# Shaping a minibinder against a Burkholderia glyoxalase-family protein

The target is a glyoxalase/bleomycin resistance protein/dioxygenase from Burkholderia, possibly a single domain of it. Its site consists of β-strands and neighboring loops, which a 69-residue minibinder meets with two helices.

Target sequence: MHQMIFVNLPVADLPRAKAFYVGLGYEVVPAYTTGQRACIRISDAIFAMLLERPFFQTFTGKTVVEPATHVQVLPCLSCDSRAEVDSVVAKARAAGGTVPRQPQVYPGMYSHDFADPDGHEWGLICVEQQAATQGPAS

Starting binder: SAAERQLRRDEASLRRLRAILREVKRQLAEAEEAGSSDEVVLDLRRRVLNVRQAIAIVQAKMRRDARQQ

This is the structural model for those sequences.
Amino acid sequence: MHQMIFVNLPVADLPRAKAFYVGLGYEVVPAYTTGQRACIRISDAIFAMLLERPFFQTFTGKTVVEPATHVQVLPCLSCDSRAEVDSVVAKARAAGGTVPRQPQVYPGMYSHDFADPDGHEWGLICVEQQAATQGPAS
Amino acid sequence: SAAERQLRRDEASLRRLRAILREVKRQLAEAEEAGSSDEVVLDLRRRVLNVRQAIAIVQAKMRRDARQQ
Repeated sequence: MHQMIFVNLPVADLPRAKAFYVGLGYEVVPAYTTGQRACIRISDAIFAMLLERPFFQTFTGKTVVEPATHVQVLPCLSCDSRAEVDSVVAKARAAGGTVPRQPQVYPGMYSHDFADPDGHEWGLICVEQQAATQGPAS
Repeated sequence: SAAERQLRRDEASLRRLRAILREVKRQLAEAEEAGSSDEVVLDLRRRVLNVRQAIAIVQAKMRRDARQQ
């Protein structure tokens, strides 16, 4: 059984990218952070590794994706509440990211997304267990 | 028990999400047949993806709960 995921993302400007994820309220992990990469702790099991594009390129013979115009993955994070989804999106907008779409609202489900300054997109989804409590008013 | 009530709530969530998935897939097929704009079709495809991920979230929770009792 796997314990953690580390998502490696190429970034054009490491200080800018680092500041963005700190602005979301995530923690920089100093032990795994250097001048060419930063480790962002999103949760106890979920980490984003931000790598300057030239450094990222040293690990692969493939063309490194330019996230402003090309996409390879659309990672999605589960959230405990609608409030958490809205809080993260508000922080992303305030920290210099973009919010390309409106939230998706369904009975018992709420999702939104944002893009970081490099163009990497993240989804956020919460499943609300208590929608049935909205039955007929007493 | 509390565990039985939580399981029933999760099963109800799955039924609800699957119904939403069927409806969004129907809307997507309709939009594609009608030649709707790329923006409309892309939005519907993203909705299908998100509902599938919501289903996976509930299923993962149910698997964890079953492992613990």

All structures and outcomes here are computed, not measured: each binding change reflects how a structure prediction model rates that variant's interface.

On the binder's first helix, Asp10 hydrogen-bonds to target Gln129, Arg16 rests on Pro107, Leu17 on Met109, and Ile20 and Val24 on Tyr106. The second helix engages the target from Arg46 to Val58. Every residue numbered above 69 belongs to the target, and all others named here belong to the binder. Each mutant is built on, and compared with, the best design so far.

## The center of the site: target Gln104 and Met109

Asn50Leu + Gln53Met ranks worse than the starting design. Binder Asn50 originally hydrogen-bonds to target Gln104, and Gln53 lies against Cys76. The mutant cannot be placed reliably, so its contacts are unknown, but a leucine side chain has no way to supply that hydrogen bond.

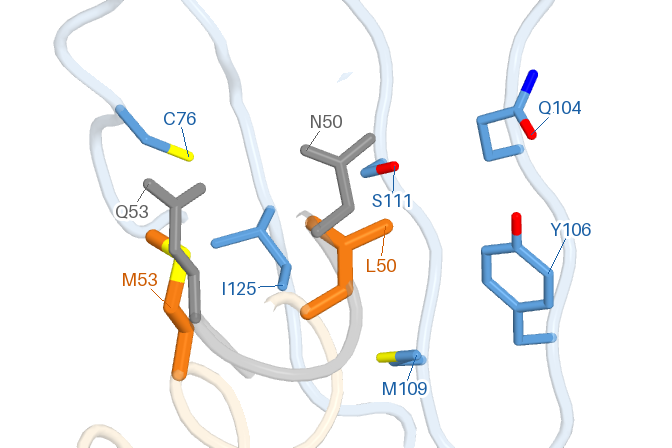
Asn50Leu + Gln53Met near target Cys76, Gln104 and Met109, with old side chains gray, new ones orange and target residues blue. Only one of the repeated predictions is pictured each time, with dashes for its possible hydrogen bonds; some don't hold up in repeat predictions, and the text doesn't count them.

Leu17Gln + Asn50Asp is predicted to impair binding. No dependable binding position emerges. Glutamine brings a polar group to where binder Leu17 meets target Met109, while aspartate keeps the shape of Asn50 but adds a charge and loses its hydrogen-bond donor. Either change could be responsible.

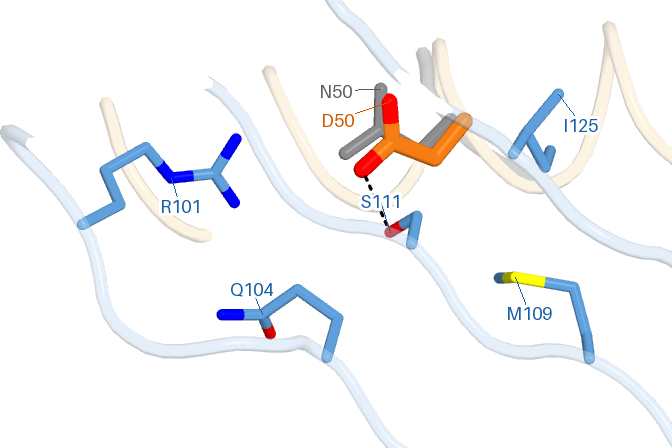
Asn50Asp with target Arg101, Gln104, Met109 and Ser111.

Arg16Val + Ala54Val comes out behind in the prediction. The original residues touch target Pro107 and Met109, respectively, and the mutant's placement is uncertain. Valine is bulkier than alanine and less suited to a helix, so crowding at position 54 is one possible cause.

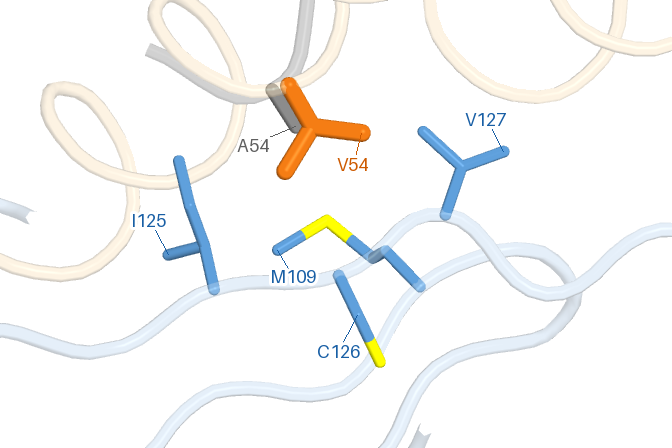
Ala54Val beside target Met109, Ile125 and Val127.

Arg47Leu + Asn50His is computed to be unfavorable. Binder Leu47 lies against target Gln104 and Tyr106 but lacks arginine's hydrogen bond to Tyr106. His50 keeps the bond to Gln104, adds one to Ser111 and touches Met109, while binder Leu17 loses its Met109 contact. New hydrogen bonds need not make up for what is given away.

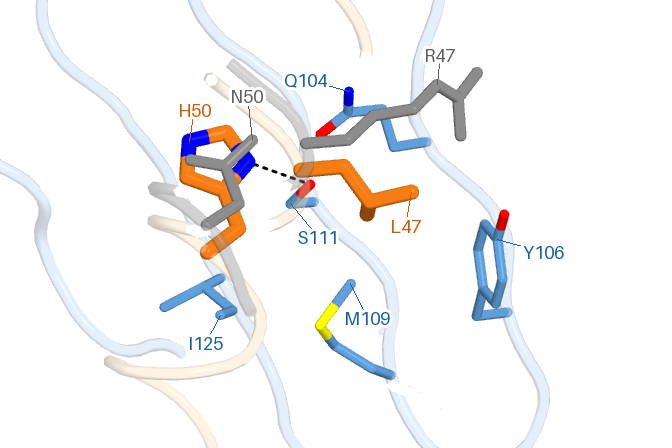
Arg47Leu + Asn50His with target Gln104, Tyr106, Met109 and Ser111.

## The strands around target Cys76, Met109 and Val127

Arg16Val + Ile57Leu ranks about level with the starting design, which stays in place. Binder Val16 still meets target Pro107 and also reaches Gln130, and Leu57 keeps Ser78 while trading Ile125 for Val127. Tolerance of Val16 here hints that Ala54Val was the costlier half of the earlier pair.

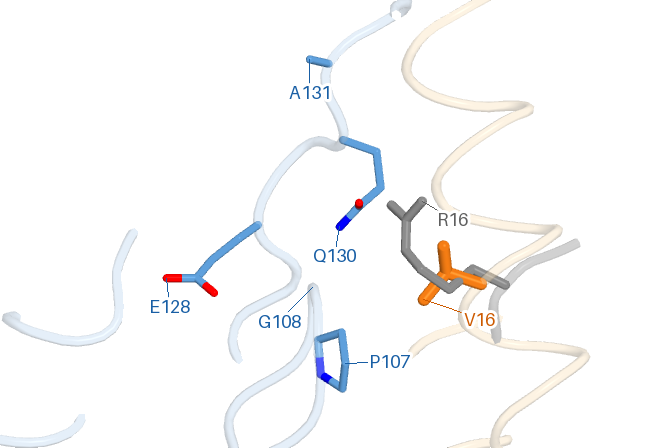
Arg16Val near target Pro107, Gly108 and Gln130.

Gln53Arg + Lys61Arg is predicted to improve binding and becomes the best design so far. Binder Arg53 keeps the contact with target Cys76 and adds a hydrogen bond to the Leu74 backbone, plausibly thanks to its longer reach. Arg61 grazes Gln129, where lysine had no steady partner. Meanwhile, binder Ile57 shifts from Ser78 and Ile125 to Val127, and Arg46 loses its salt bridge to Glu121.

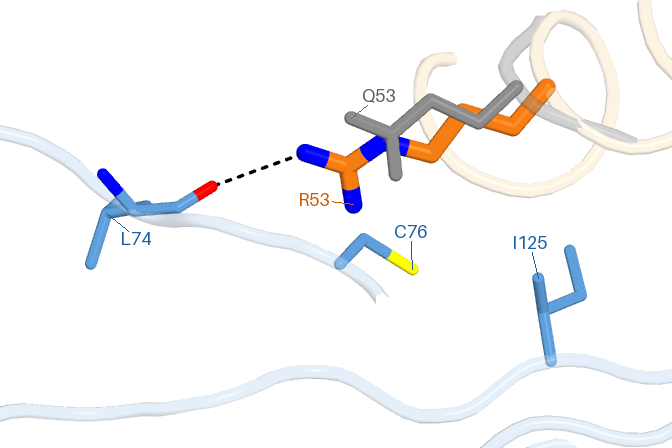
Gln53Arg with target Leu74, Cys76 and Ile125.

Gln6Asn + Ala54Leu ranks far worse than this new design. The complex has no trustworthy arrangement. Binder Gln6 only brushes target Gln129, whereas Ala54 sits directly against Met109. Together with the valine result, this suggests little spare room at position 54.

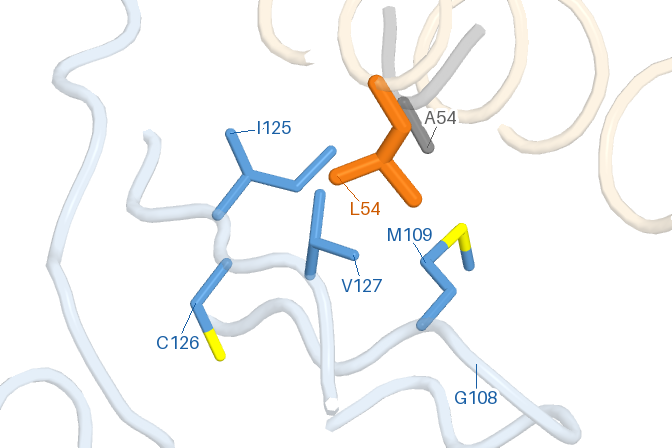
Ala54Leu beside target Gly108, Met109, Ile125 and Val127.

The Arg46Val + Val51Glu mutant is expected to be a far weaker binder. Its position on the target is unresolved. Removing binder Arg46 should ease repulsion from nearby target Arg101, but also removes its packing there. Glutamate puts a charge where Val51 meets nonpolar Met109, a likely penalty because burying a carboxylate strips away its water.

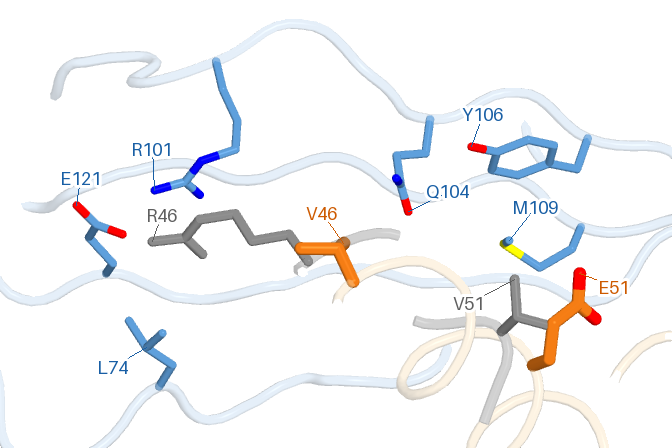
Arg46Val + Val51Glu with target Arg101, Tyr106, Met109 and Glu121.

Ile20Thr + Ile57Glu falls far behind in the prediction. Binder Thr20 keeps the contact with target Tyr106 and gains a hydrogen bond to the Pro107 backbone, though Arg16 loses its packing against that proline. Glu57 only skims Ser78, Ile125 and Val127, whereas isoleucine rested on Val127. This largely nonpolar patch probably suits a charge poorly.

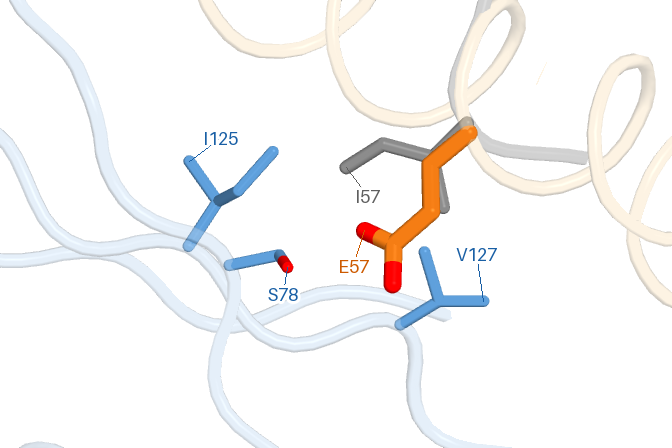
Ile57Glu near target Ser78, Ile125 and Val127.

## The first helix and its neighbors across the interface

Gln6Met + Leu17Met leaves predicted binding essentially unchanged and is not kept. Binder Met17 preserves the contact with target Met109 and adds Gly108, so another nonpolar side chain seems acceptable here. Position 6 loses its faint touch on Gln129, and binder Asp10 its hydrogen bond to that residue, with no evident net cost.

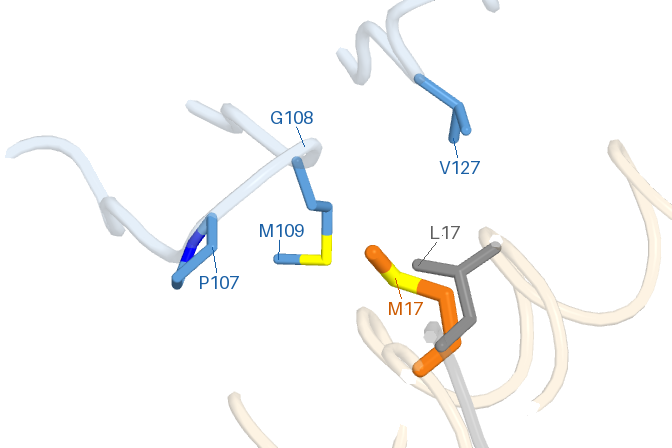
Leu17Met with target Pro107, Gly108 and Met109.

Glu11Leu + Gln59Tyr + Arg61Lys is computed to be roughly neutral and is also set aside. Binder positions 11 and 59 have no steady target contact before or after, and Lys61 gives up only a glancing contact with target Gln129. This reversal suggests that Gln53Arg supplied most of the earlier gain.

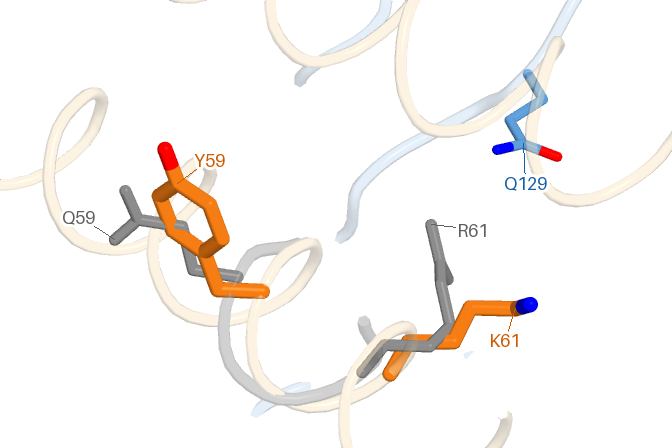
Gln59Tyr + Arg61Lys with target Gln129.

Arg9Tyr + Val51Ile ranks better, and both mutations are carried forward. Binder Ile51 keeps valine's contact with target Met109 and also reaches Tyr106. Tyr9 lightly touches Gln129 and Gln130, giving up arginine's hydrogen bond to Gln129. Binder Asp10 and Arg53 lose their hydrogen bonds too, although Arg53 now meets Ile125. Fuller nonpolar packing at position 51 is a plausible explanation, but neither mutation is tested alone.

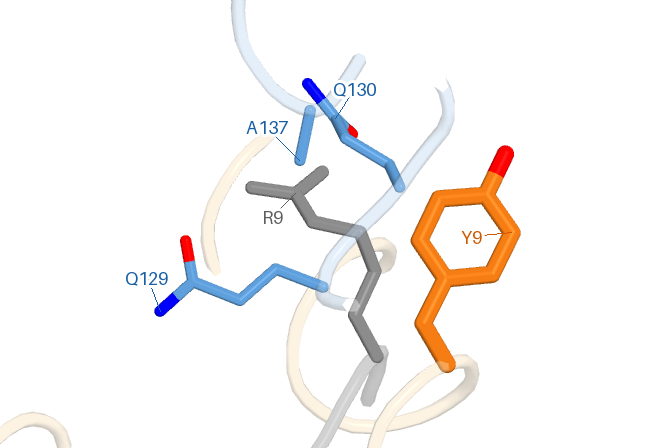
Arg9Tyr near target Gln129 and Gln130.

Leu17Ser + Arg46Pro + Ile57Val is predicted to impair binding severely. No reliable complex is obtained, and each mutation offers a possible reason. Serine removes nonpolar bulk facing target Met109, valine shortens the side chain facing Val127, and proline, lacking a backbone NH, may disrupt the second helix opposite Arg101.

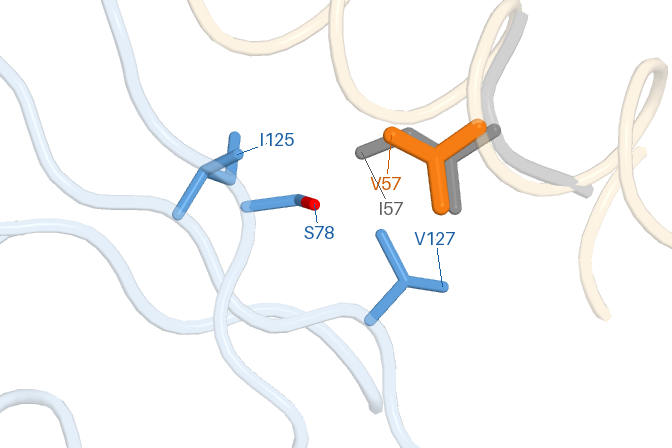
Ile57Val with target Ser78, Ile125 and Val127.

Glu4Ala + Leu7Lys + Asp10Asn comes out ahead in the prediction and becomes the best design so far. None of these binder positions holds a steady target contact before or after, so their own contacts do not explain the result. The effect may be indirect: on the other helix, binder Arg61 now settles against target Val127.

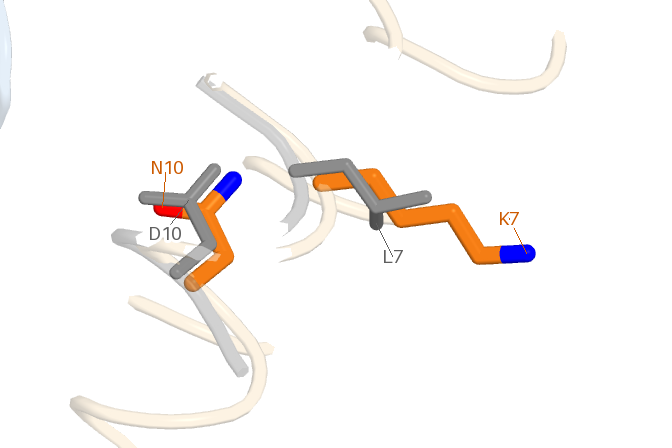
Leu7Lys + Asp10Asn, with no target residue close enough to be drawn.

## Polar partners at target Gln104 and the Gln129 loop

Tyr9Phe + Arg47Ala + Arg61Val is computed to be unfavorable. In the best design so far, binder Arg61 hydrogen-bonds to the backbone of target Val127 and Glu128 and lies along Val127 and Gln129; valine keeps none of this. Ala47 touches Tyr106 and bonds to Gln104 through its backbone, but loses the hydrogen bond to Tyr106. Phe9 rests on Gln129 and Gln130 as Tyr9 now does, making the lost arginines the likelier causes.

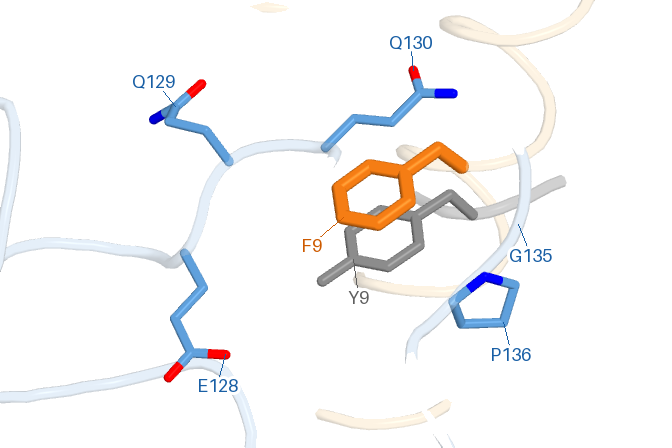
Tyr9Phe beside target Glu128, Gln129 and Gln130.

Arg5Ser + Asn50Phe ranks far worse. The mutant finds no convincing placement. Binder Arg5 has no steady partner, while Asn50 at this stage hydrogen-bonds to target Gln104 and Ser111. A phenyl ring cannot replace those bonds and may be too large for the space.

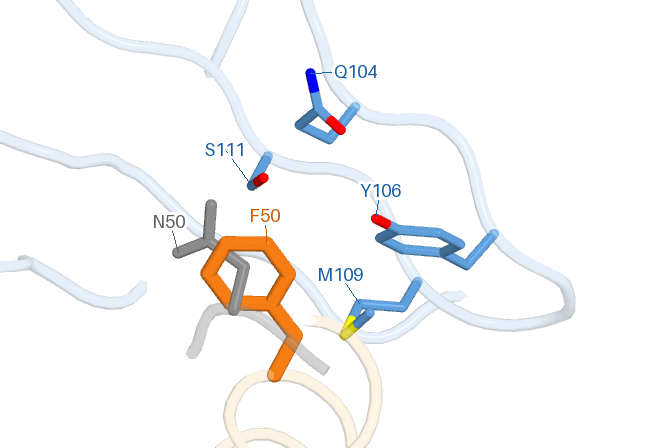
Asn50Phe with target Gln104, Tyr106, Met109 and Ser111.

With Arg5His + Tyr9Leu + Arg61Leu, the design is expected to be a weaker binder. Binder His5 stays out of contact, Leu9 retains only a slight touch on target Gln129, and Leu61 loses arginine's hold on the Val127 and Glu128 backbone. Gains elsewhere, including a hydrogen bond from binder Ser13 to Gln129, apparently do not compensate.

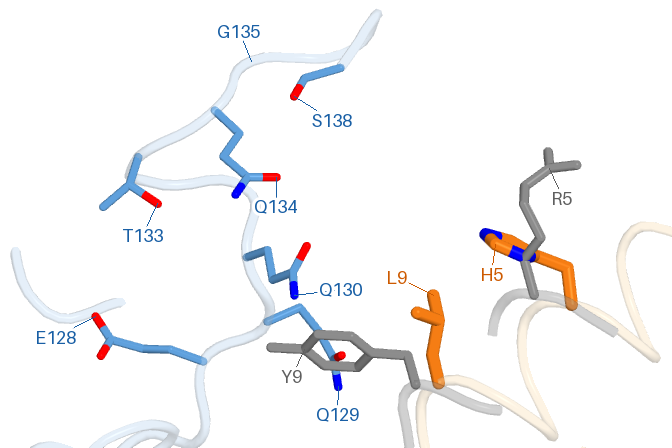
Arg5His + Tyr9Leu with target Glu128, Gln129 and Gln130.

Arg5Ala + Asn50Thr + Arg61Gln comes out behind in the prediction. Binder Thr50 keeps the hydrogen bond to target Gln104 and touches Met109, but loses the bond to Ser111, and binder Leu17 parts from Met109. Ala5 has no steady partner. Gln61 merely grazes Gln129, suggesting that polarity alone cannot replace arginine's reach and charge.

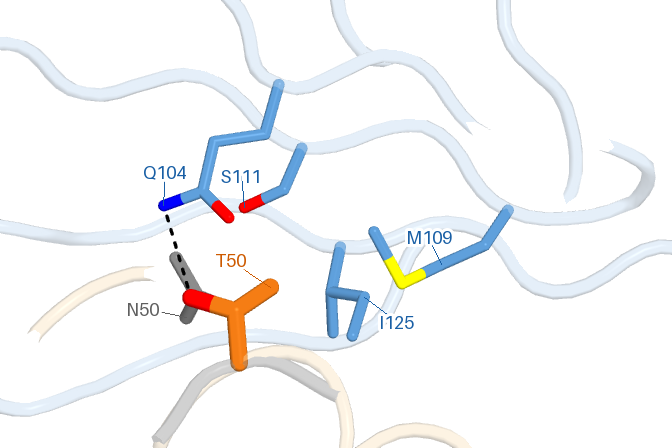
Asn50Thr near target Gln104, Met109 and Ser111.

## The interface as a whole

The best design overall carries Glu4Ala + Leu7Lys + Arg9Tyr + Asp10Asn + Val51Ile + Gln53Arg + Lys61Arg. It ranks far better than the start, and its interface is predicted with confidence.

Final binder: SAAARQKRYNEASLRRLRAILREVKRQLAEAEEAGSSDEVVLDLRRRVLNIRRAIAIVQARMRRDARQQ

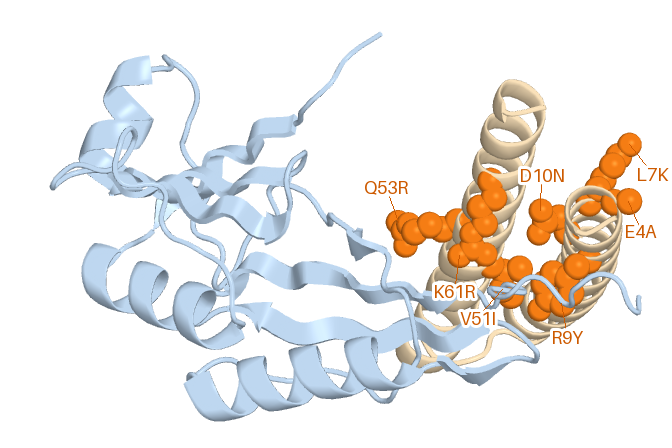
The whole final complex, with the target pale blue, the binder pale orange and side chains that differ from the start as orange spheres.

The predictions favor a nonpolar core over target Tyr106 and Met109, built from binder Leu17, Ile20, Val24, Ile51 and a small Ala54, with Ile57 covering target Val127. Methionine at 17 and leucine at 57 appear tolerated.

Around that core, they favor particular polar side chains. Binder Asn50 bonds to target Gln104 and Ser111, and every mutant replacing it ranks worse. Arginines suit position 47, bonding to Tyr106; position 53, lying against Cys76 and Ile125; and, in the final setting, position 61, reaching the backbone of Val127 and Glu128. At the rim, binder Tyr9 rests on Gln129 and Gln130, and Arg16 bonds to the Pro107 backbone.

Because mutations come in groups, the case against each is an inference. With that caution, the predictions favor avoiding polar or charged residues at binder positions 17, 20, 51 and 57, larger side chains at 54, proline within the second helix, and uncharged replacements for Arg47 or Arg61.